Biochemist: The target is the bacterial sulfur reduction protein DsrE: MAKKKILSVLSHTEYGNLEDSDIGLFASAFAPVAGSQVTILLAGDAVNYGVRGQEGTGIEIAGGKVQPGFLIETDIRSVQQANIPVYAFTEDLAERGIEASELVEGIETISRKEYGRFVDRFDTVWNW

The starting design is a 64-residue minibinder: SREEKREEIFKKLLELFKKVYEENGSITEEEFKKIFIEVGIPEEIAELYAEKIAKPFYEDLGFN

The two are predicted to dock like this:
């Protein structure tokens, strides 16, 4: 039986913000438990999720901090440990002055020129 | 460390999701919310997360 192949694209993020991109990481990790095959692609500002040594700000409600910040790379490392491949667009890294050597180990890069062929490998695309 | 606690939260989330999925064959928006609350995410935030995550699971994975 063929598993549903999902390309989970994270394109927006704020350091330590658990809204769109962090939620996308959680969804990407949950889907394989339900039998899906997931690959993560970091696009746009979300390529910063893959950069080592960046500390997030945490979560605040009503002027109080209810969840402390942590190194942003931590969730990326956790999805890799769950055997979920992580890619980042080469051009998006270059636009932001990020060298491949600054990324969490194991993140692969792909050119936007290759995206059409890359996306054809998948049954559906999630956008976060 | 904060990172170790975050890693444990991530692992716990996967364990809780797996348990509900194995018992029911799916997971509801309310169950997503409860899982997030269980690991210490405040209820307002857990509700938002559950709403956002449940939709693609229902639409693309057949959970409804």
């Amino acid at each position: 039986m063929a598993k549903k192949k999902i390309l989970s694209v994270l394109s927006h993020t704020e350091y330590g913000n658990l809204e769109d991109s962090d939620i996308g990481l959680f969804a990407s990790a949950f889907a394989p438990v339900a039998g899906s095959q997931v690959t993560i692609l970091l696009a746009g500002d979300a390529v910063n999720y893959g950069v080592r040594g960046q500390e997030g700000t945490g979560i605040e409600i009503a002027g109080g901090k209810v969840q402390p910040g942590f190194l942003i790379e931590t969730d990326i490392r956790s999805v890799q440990q769950a055997n979920i491949p992580v890619y980042a667009f080469t051009e998006d890294l270059a636009e932001r002055g990020i060298e491949a050597s600054e990324l969490v180990e194991g993140i692969e890069t792909i050119s936007r020129k290759e995206y059409g062929r890359f996306v054809d490998r998948f049954d559906t695309v999630w956008n976060w | 460390s904060r990172e170790e606690k975050r890693e444990e939260i991530f692992k716990k989330l996967l364990e809780l999701f797996k348990k509900v999925y194995e018992e029911n064959g799916s997971i509801t928006e309310e169950e997503f919310k409860k899982i997030f609350i269980e690991v210490g995410i405040p209820e307002e935030i857990a509700e938002l997360y559950a709403e956002k995550i449940a939709k693609p699971f229902y639409e693309d994975l057949g959970f409804n």

Where do they meet?

Structural biologist: The binder's three helices cover a hydrophobic target helix bearing Ile23, Phe26, Phe30 and Val33. Toward one end lie the target's Trp126 and Trp128; toward the other are its Asp20, Glu55, Asp75 and a loop from Pro68 to Leu71. Every structure and outcome here is computed, with no binding measurements behind it.

Biochemist: What does p.Leu13Ser/p.Ile41Met do?

Structural biologist: Predicted affinity increases, making this candidate the incumbent, the design that subsequent replacements build on and are compared with. In helix 1, Ser13 keeps leucine's contact with target Phe30 but gives up Phe26. In a binder loop, Met41 reaches that Phe26, whereas isoleucine had no lasting contact. Flexible methionine may cover the ring well, although neither replacement is tested alone.

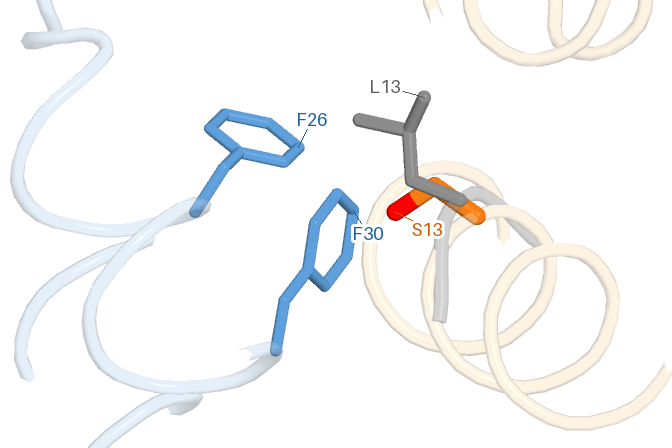
The p.Leu13Ser replacement, with the old side chain gray, the new one orange, and target Phe26 and Phe30 blue. Here and below, any dashes link polar atoms that lie close in one sampled model; only those that persist from model to model count as bonds in the text.

Biochemist: What about p.Arg2Leu/p.Glu3Ala/p.Lys34Gln?

Structural biologist: The predicted effect is strongly negative. At the start of helix 1, Arg2 forms a salt bridge with target Glu55, and Arg2 and Glu3 hydrogen-bond to the target backbone at Gly69 and Leu71, respectively. Leucine and alanine side chains cannot make these bonds, which probably loosens this end. Binder position 34 has no stable contact either way.

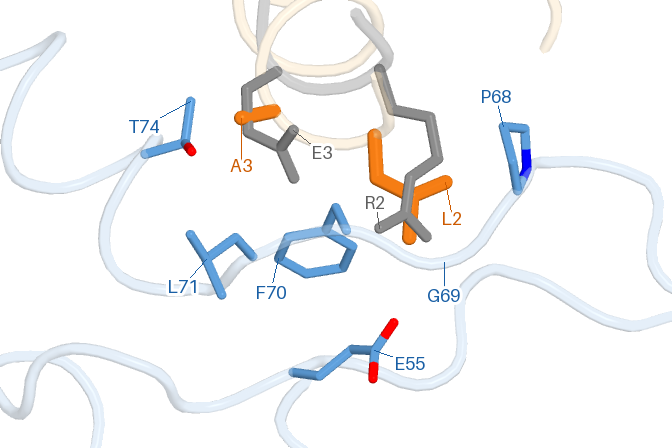
The p.Arg2Leu/p.Glu3Ala replacements beside target Glu55, Gly69 and Leu71.

Biochemist: And p.Glu3Ala/p.Lys34Gln/p.Leu61Phe?

Structural biologist: This candidate is much less likely to bind, by the model. Ala3 again forfeits the bond to target Leu71, and Gln34 stays uninvolved. In helix 3, Phe61 adds target Ile6, Ala34 and Ser36 to leucine's contacts with Ala31 and Trp126. That broader coverage may be outweighed by the loss in helix 1.

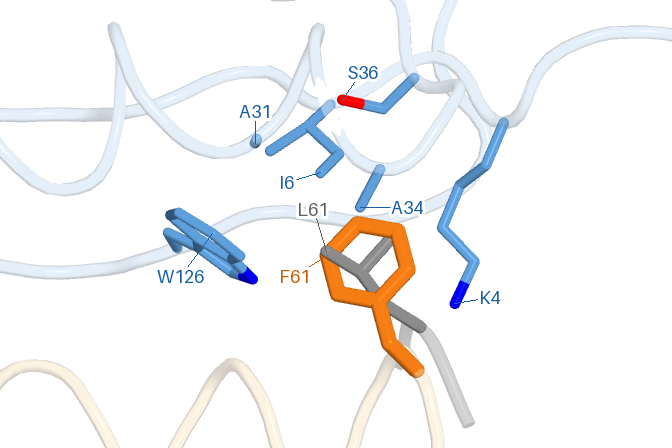
The p.Leu61Phe replacement among target Ile6, Ala31, Ala34, Ser36 and Trp126.

Biochemist: How does p.Lys19Glu/p.Ile45Arg fare?

Structural biologist: The modelled interface deteriorates. Ile45, in helix 3, rests against target Ile59 and Ile61; arginine leaves them to pair with target Asp20, perhaps a poor trade for hydrophobic burial. Binder Arg2 also loses its salt bridge, while position 19 remains outside the interface.

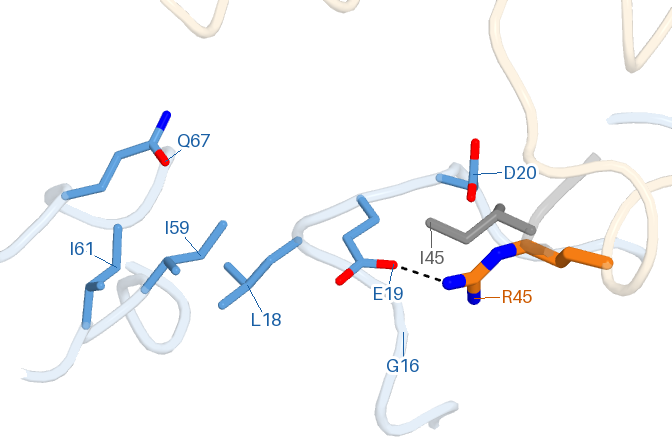
The p.Ile45Arg replacement with target Asp20, Ile59 and Ile61.

Biochemist: What happens with p.Arg6Gly/p.Phe32Ala/p.Pro56Glu?

Structural biologist: Predicted affinity decreases sharply. In the incumbent, Arg6 pairs with target Asp75, Phe32 meets target Phe30, and Pro56 lies against target Trp126 and Trp128. The candidate cannot be placed reliably, so its contacts are unknown, but disturbing all three helices plausibly removes too much support.

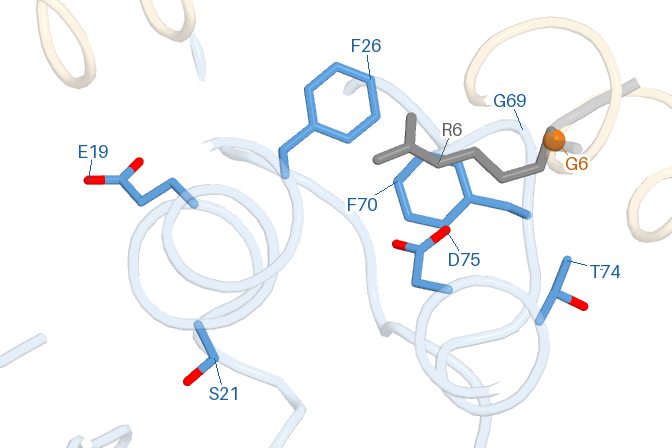
The p.Arg6Gly replacement with target Phe26, Phe70, Thr74 and Asp75.

Biochemist: And p.Arg6Ser/p.Tyr49Val/p.Phe63Ser?

Structural biologist: The modelled interface deteriorates greatly. Ser6 hydrogen-bonds to target Leu71 and Asp75, but lacks arginine's charge and its reach to target Phe26. Val49 keeps target Ile23 while also losing Phe26, and Ser63 lets go of target Ala34. Smaller side chains seem to leave too much surface uncovered.

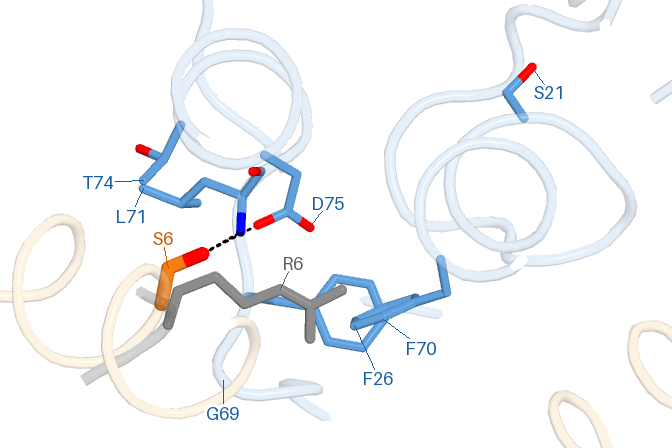
The p.Arg6Ser replacement near target Phe26, Leu71 and Asp75.

Biochemist: What comes of p.Phe10His/p.Tyr49His/p.Phe57Ile?

Structural biologist: The predicted effect is strongly negative. His10 gains a hydrogen bond to target Asp75 but abandons the target's nonpolar Leu25, Ala29 and Val79. Phe57 sits among target Ala27, Phe30, Ala31 and Trp126, whereas isoleucine only grazes the two aromatics. His49 retains tyrosine's partners, so the missing phenylalanines are the likelier causes.

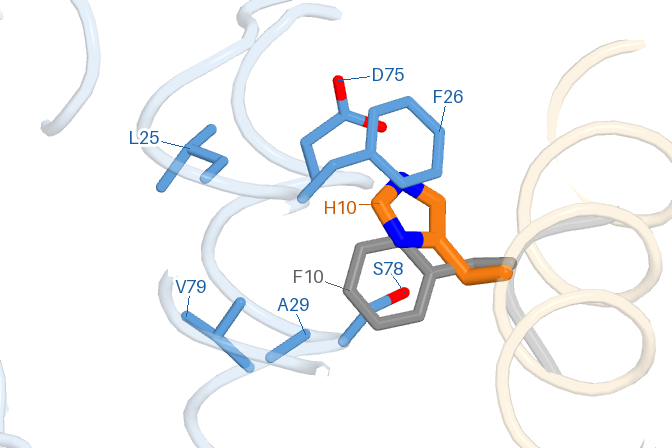
The p.Phe10His replacement among target Leu25, Phe26, Ala29, Asp75 and Val79.

Biochemist: How about p.Glu3Met/p.Phe17Leu/p.Leu61Arg?

Structural biologist: By the model, it is far less likely to bind. Met3 cannot keep the backbone bond to target Leu71, and Leu17 holds target Phe30 but loses Val33. Arg61 stays against target Trp126 but leaves Ala31, bringing charge to a mostly nonpolar patch. Each could contribute.

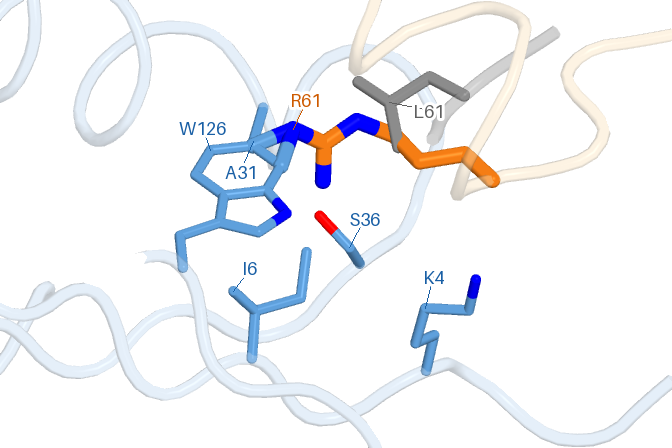
The p.Leu61Arg replacement near target Lys4, Ala31 and Trp126.

Biochemist: What does p.Ile45Lys/p.Asp60Thr do?

Structural biologist: Predicted affinity decreases. Lys45 leaves target Ile59 and Ile61 and merely brushes target Asn17. Late in helix 3, Thr60 preserves the hydrogen bond to target Trp126, loses one to Lys4, and gains target Ile6 and Thr124. As with arginine, lost hydrophobic contact at binder position 45 is a plausible cost.

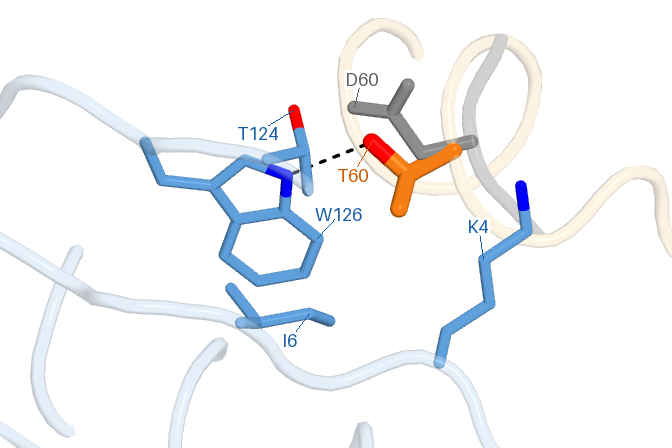
The p.Asp60Thr replacement with target Lys4, Ile6, Thr124 and Trp126.

Biochemist: And p.Pro56Val/p.Asp60Thr/p.Leu61Phe?

Structural biologist: The modelled interface improves, and all three replacements pass into the incumbent. Val56 touches target Trp126 and Trp128 as proline did, and may regularize helix 3 by restoring a backbone NH. Thr60 still bonds to Trp126, while Phe61 leaves that ring and spreads across target Ile6, Ala31, Ala34 and Ser36. Thr60 and Phe61 each appear in an earlier losing candidate, so their companions seem to matter, and no single replacement earns the credit.

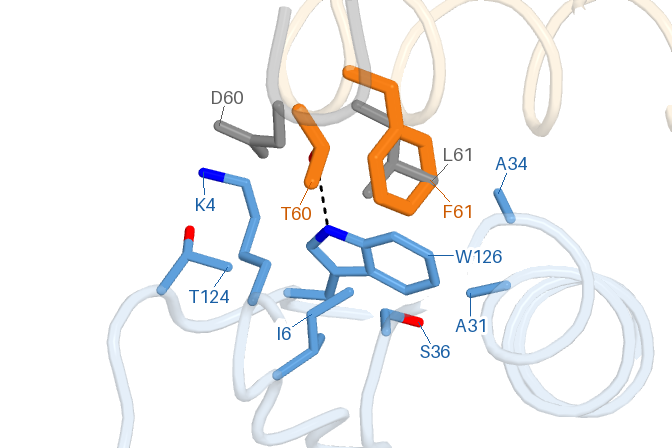
The p.Asp60Thr/p.Leu61Phe replacements among target Ile6, Ala31, Ala34, Ser36 and Trp126.

Biochemist: What about p.Phe17Asn/p.Leu48His?

Structural biologist: The predicted effect is negative. Asn17 and His48 hydrogen-bond to the target backbone at Phe30 and Leu18, respectively, but surrender contacts with target Val33 and Ile23. The new bonds may not repay the cost of stripping water from polar groups.

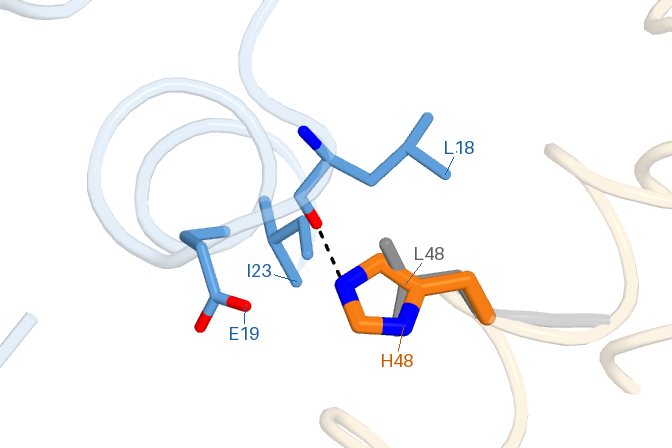
The p.Leu48His replacement beside target Leu18, Glu19 and Ile23.

Biochemist: How does p.Glu7Met/p.Phe10Ala/p.Tyr49Arg fare?

Structural biologist: Predicted affinity decreases steeply. Phe10 fills the space among target Leu25, Phe26, Ala29, Ser78 and Val79; alanine scarcely reaches Ser78, probably leaving a cavity. Arg49 exchanges target Phe26 for a salt bridge with target Asp22, and Met7 adds contact with Ser78, but these gains apparently fall short.

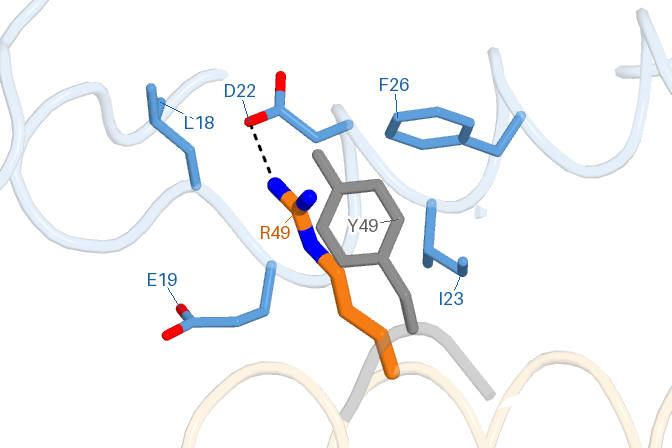
The p.Tyr49Arg replacement with target Asp22, Ile23 and Phe26.

Biochemist: And p.Tyr21His/p.Phe36Ser/p.Phe61Leu?

Structural biologist: This candidate is much less likely to bind, by the model. His21 keeps target Ala34 but loses Val33. In helix 2, Ser36 gives up both target Phe26 and Phe30, and Leu61 only skims the patch that phenylalanine covers. Thinner hydrophobic contact in three places is the likely explanation.

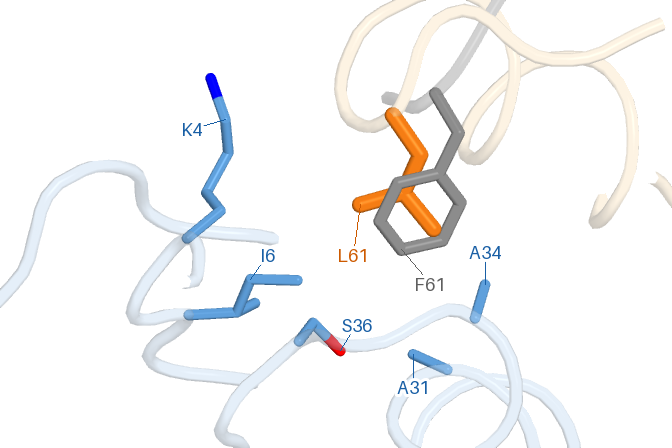
The p.Phe61Leu replacement near target Ile6, Ala31, Ala34 and Ser36.

Biochemist: What happens with p.Leu14Phe/p.Phe36Trp?

Structural biologist: The modelled interface deteriorates severely. The new residues' own contacts do not explain it: Phe14 keeps target Phe30 and adds Val33, while Trp36 retains target Phe26 and Phe30. However, binder Phe32 and Ile53 lose Phe30, and binder Ile9 loses Phe26, suggesting that the larger rings crowd their neighbours away.

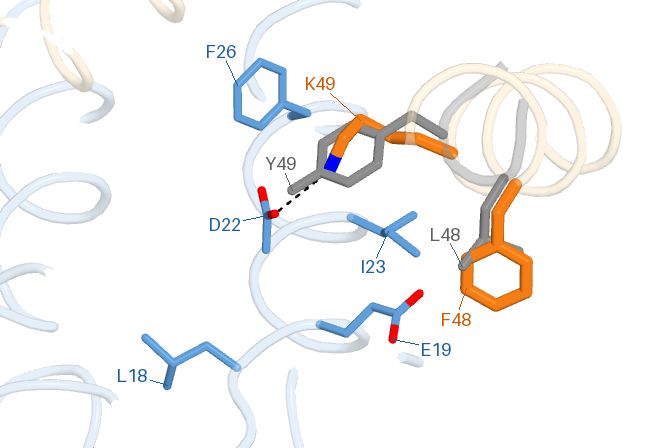
The p.Leu14Phe replacement beside target Ala29, Phe30 and Val33.

Biochemist: What about p.Leu14Asp/p.Phe57His?

Structural biologist: The predicted effect is large and negative. Asp14 still meets target Phe30, but a carboxylate is a poor partner for a nonpolar ring. His57 makes only faint contact with phenylalanine's former partners, and binder Phe32 and Ile53 also slip off Phe30. The centre appears to tolerate this added polarity badly.

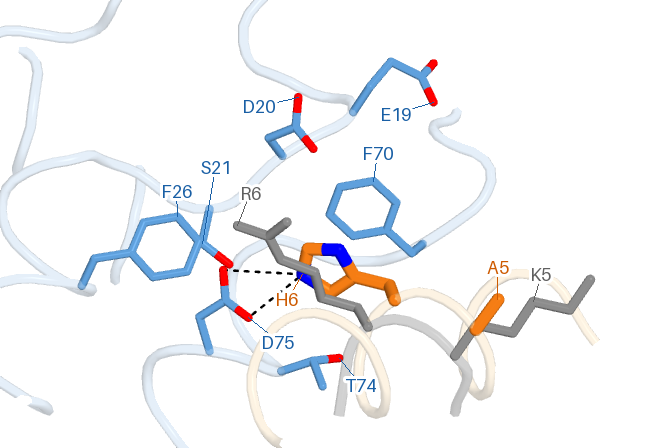
The p.Lys5Ala/p.Arg6His replacements with target Asp20, Phe26, Phe70 and Asp75.

Biochemist: And p.Lys5Ala/p.Arg6His/p.Ile45Arg?

Structural biologist: Predicted affinity decreases sharply. His6 turns the salt bridge with target Asp75 into a hydrogen bond and loses target Phe26 and Thr74. Arg45 again pairs with target Asp20, leaving target Ile59 and Gln67. Binder position 5 has no stable contact either way, so the other two probably matter more.

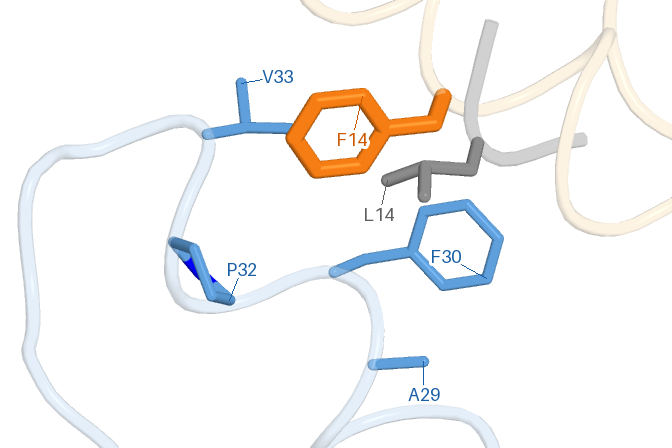
The p.Leu14Phe replacement beside target Ala29, Phe30 and Val33.

Biochemist: How about p.Phe17Gly/p.Leu48Phe/p.Tyr49Lys?

Structural biologist: By the model, it is less likely to bind. Gly17 all but loses target Phe30 and Val33 and may weaken helix 1. Phe48 shifts from target Leu18 to Glu19, while Lys49 trades target Ile23 for a salt bridge with target Asp22. The contacts do not explain why the penalty is not larger.

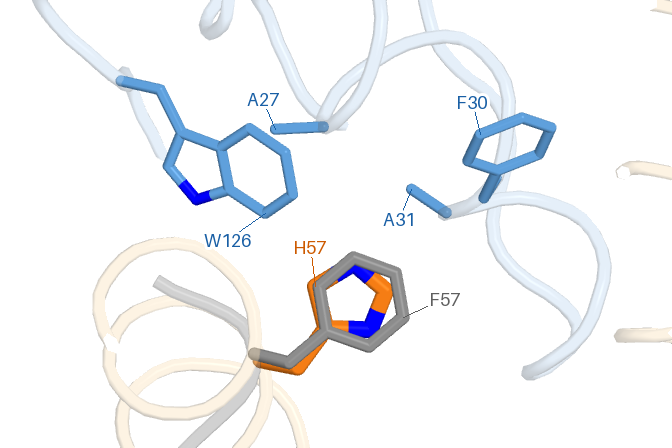
The p.Phe57His replacement among target Ala27, Phe30, Ala31 and Trp126.

Biochemist: What does p.Arg2Trp/p.Ser13Trp/p.Phe61Val do?

Structural biologist: The modelled interface deteriorates greatly. Trp2 leans on target Pro68 and Phe70 but loses the bonds to target Glu55 and Gly69. Val61 leaves phenylalanine's patch for target Trp126. Trp13 adds target Phe26 and Ala29, yet that extra surface seems unable to offset losses at both ends.

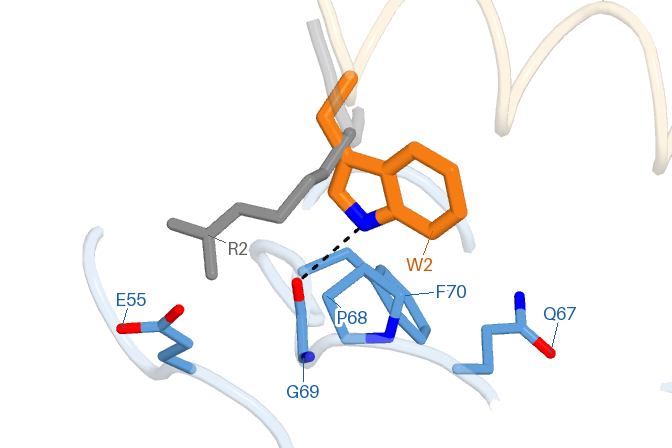
The p.Arg2Trp replacement near target Glu55, Pro68, Gly69 and Phe70.

Biochemist: And p.Arg6Asn/p.Ile53Pro/p.Phe57Pro?

Structural biologist: The predicted effect is strongly negative, and no dependable placement emerges. Asparagine cannot reproduce arginine's salt bridge with target Asp75. The prolines replace two residues that cover target Ala27 and Phe30, and probably disrupt helix 3.

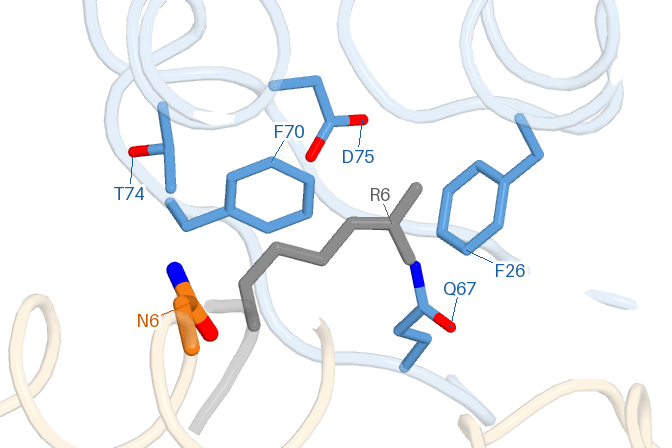
The p.Arg6Asn replacement, overlaid on the incumbent's pose, with target Phe26, Phe70, Thr74 and Asp75.

Biochemist: Which design comes out best?

Structural biologist: The one carrying p.Leu13Ser/p.Ile41Met/p.Pro56Val/p.Asp60Thr/p.Leu61Phe. It has a confidently predicted interface and is far more likely to bind than the start, by the model: SREEKREEIFKKSLELFKKVYEENGSITEEEFKKIFIEVGMPEEIAELYAEKIAKVFYETFGFN

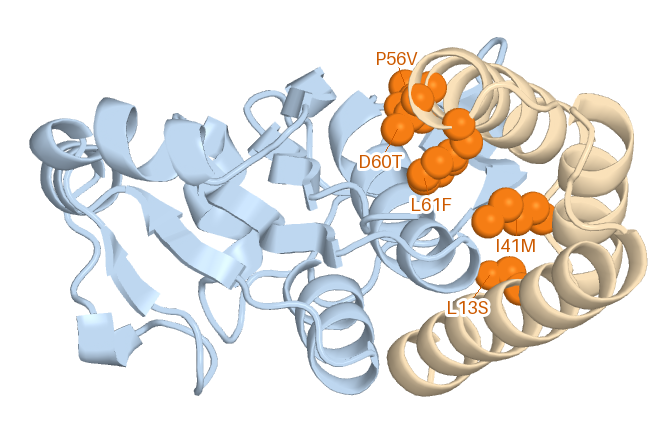
The final complex, with the target pale blue, the binder pale orange, and side chains that differ from the start as orange spheres.

Biochemist: So what does this target want from a binder?

Structural biologist: The predictions favor a closely fitted hydrophobic shell around target Phe26 and Phe30, built from the binder's aromatic Phe10, Phe17, Phe32, Phe36, Tyr49 and Phe57 and aliphatic Leu14, Met41 and Ile53, with room for a small Ser13. Binder Ile45 and Leu48 extend that nonpolar surface.

At one end, they favor charged Arg2, Glu3 and Arg6, engaging target Glu55, the loop backbone and Asp75. At the other, they favor Val56 and Thr60 beside target Trp126, with Phe61 over target Ile6, Ala31 and Ala34.

Because the replacements come in groups, these individual preferences are inferences. The predictions argue against shrinking the central aromatics, enlarging binder positions 14 and 36 together, removing the charged anchors, putting prolines at binder positions 53 and 57, or trading hydrophobic contact for a new salt bridge or hydrogen bond.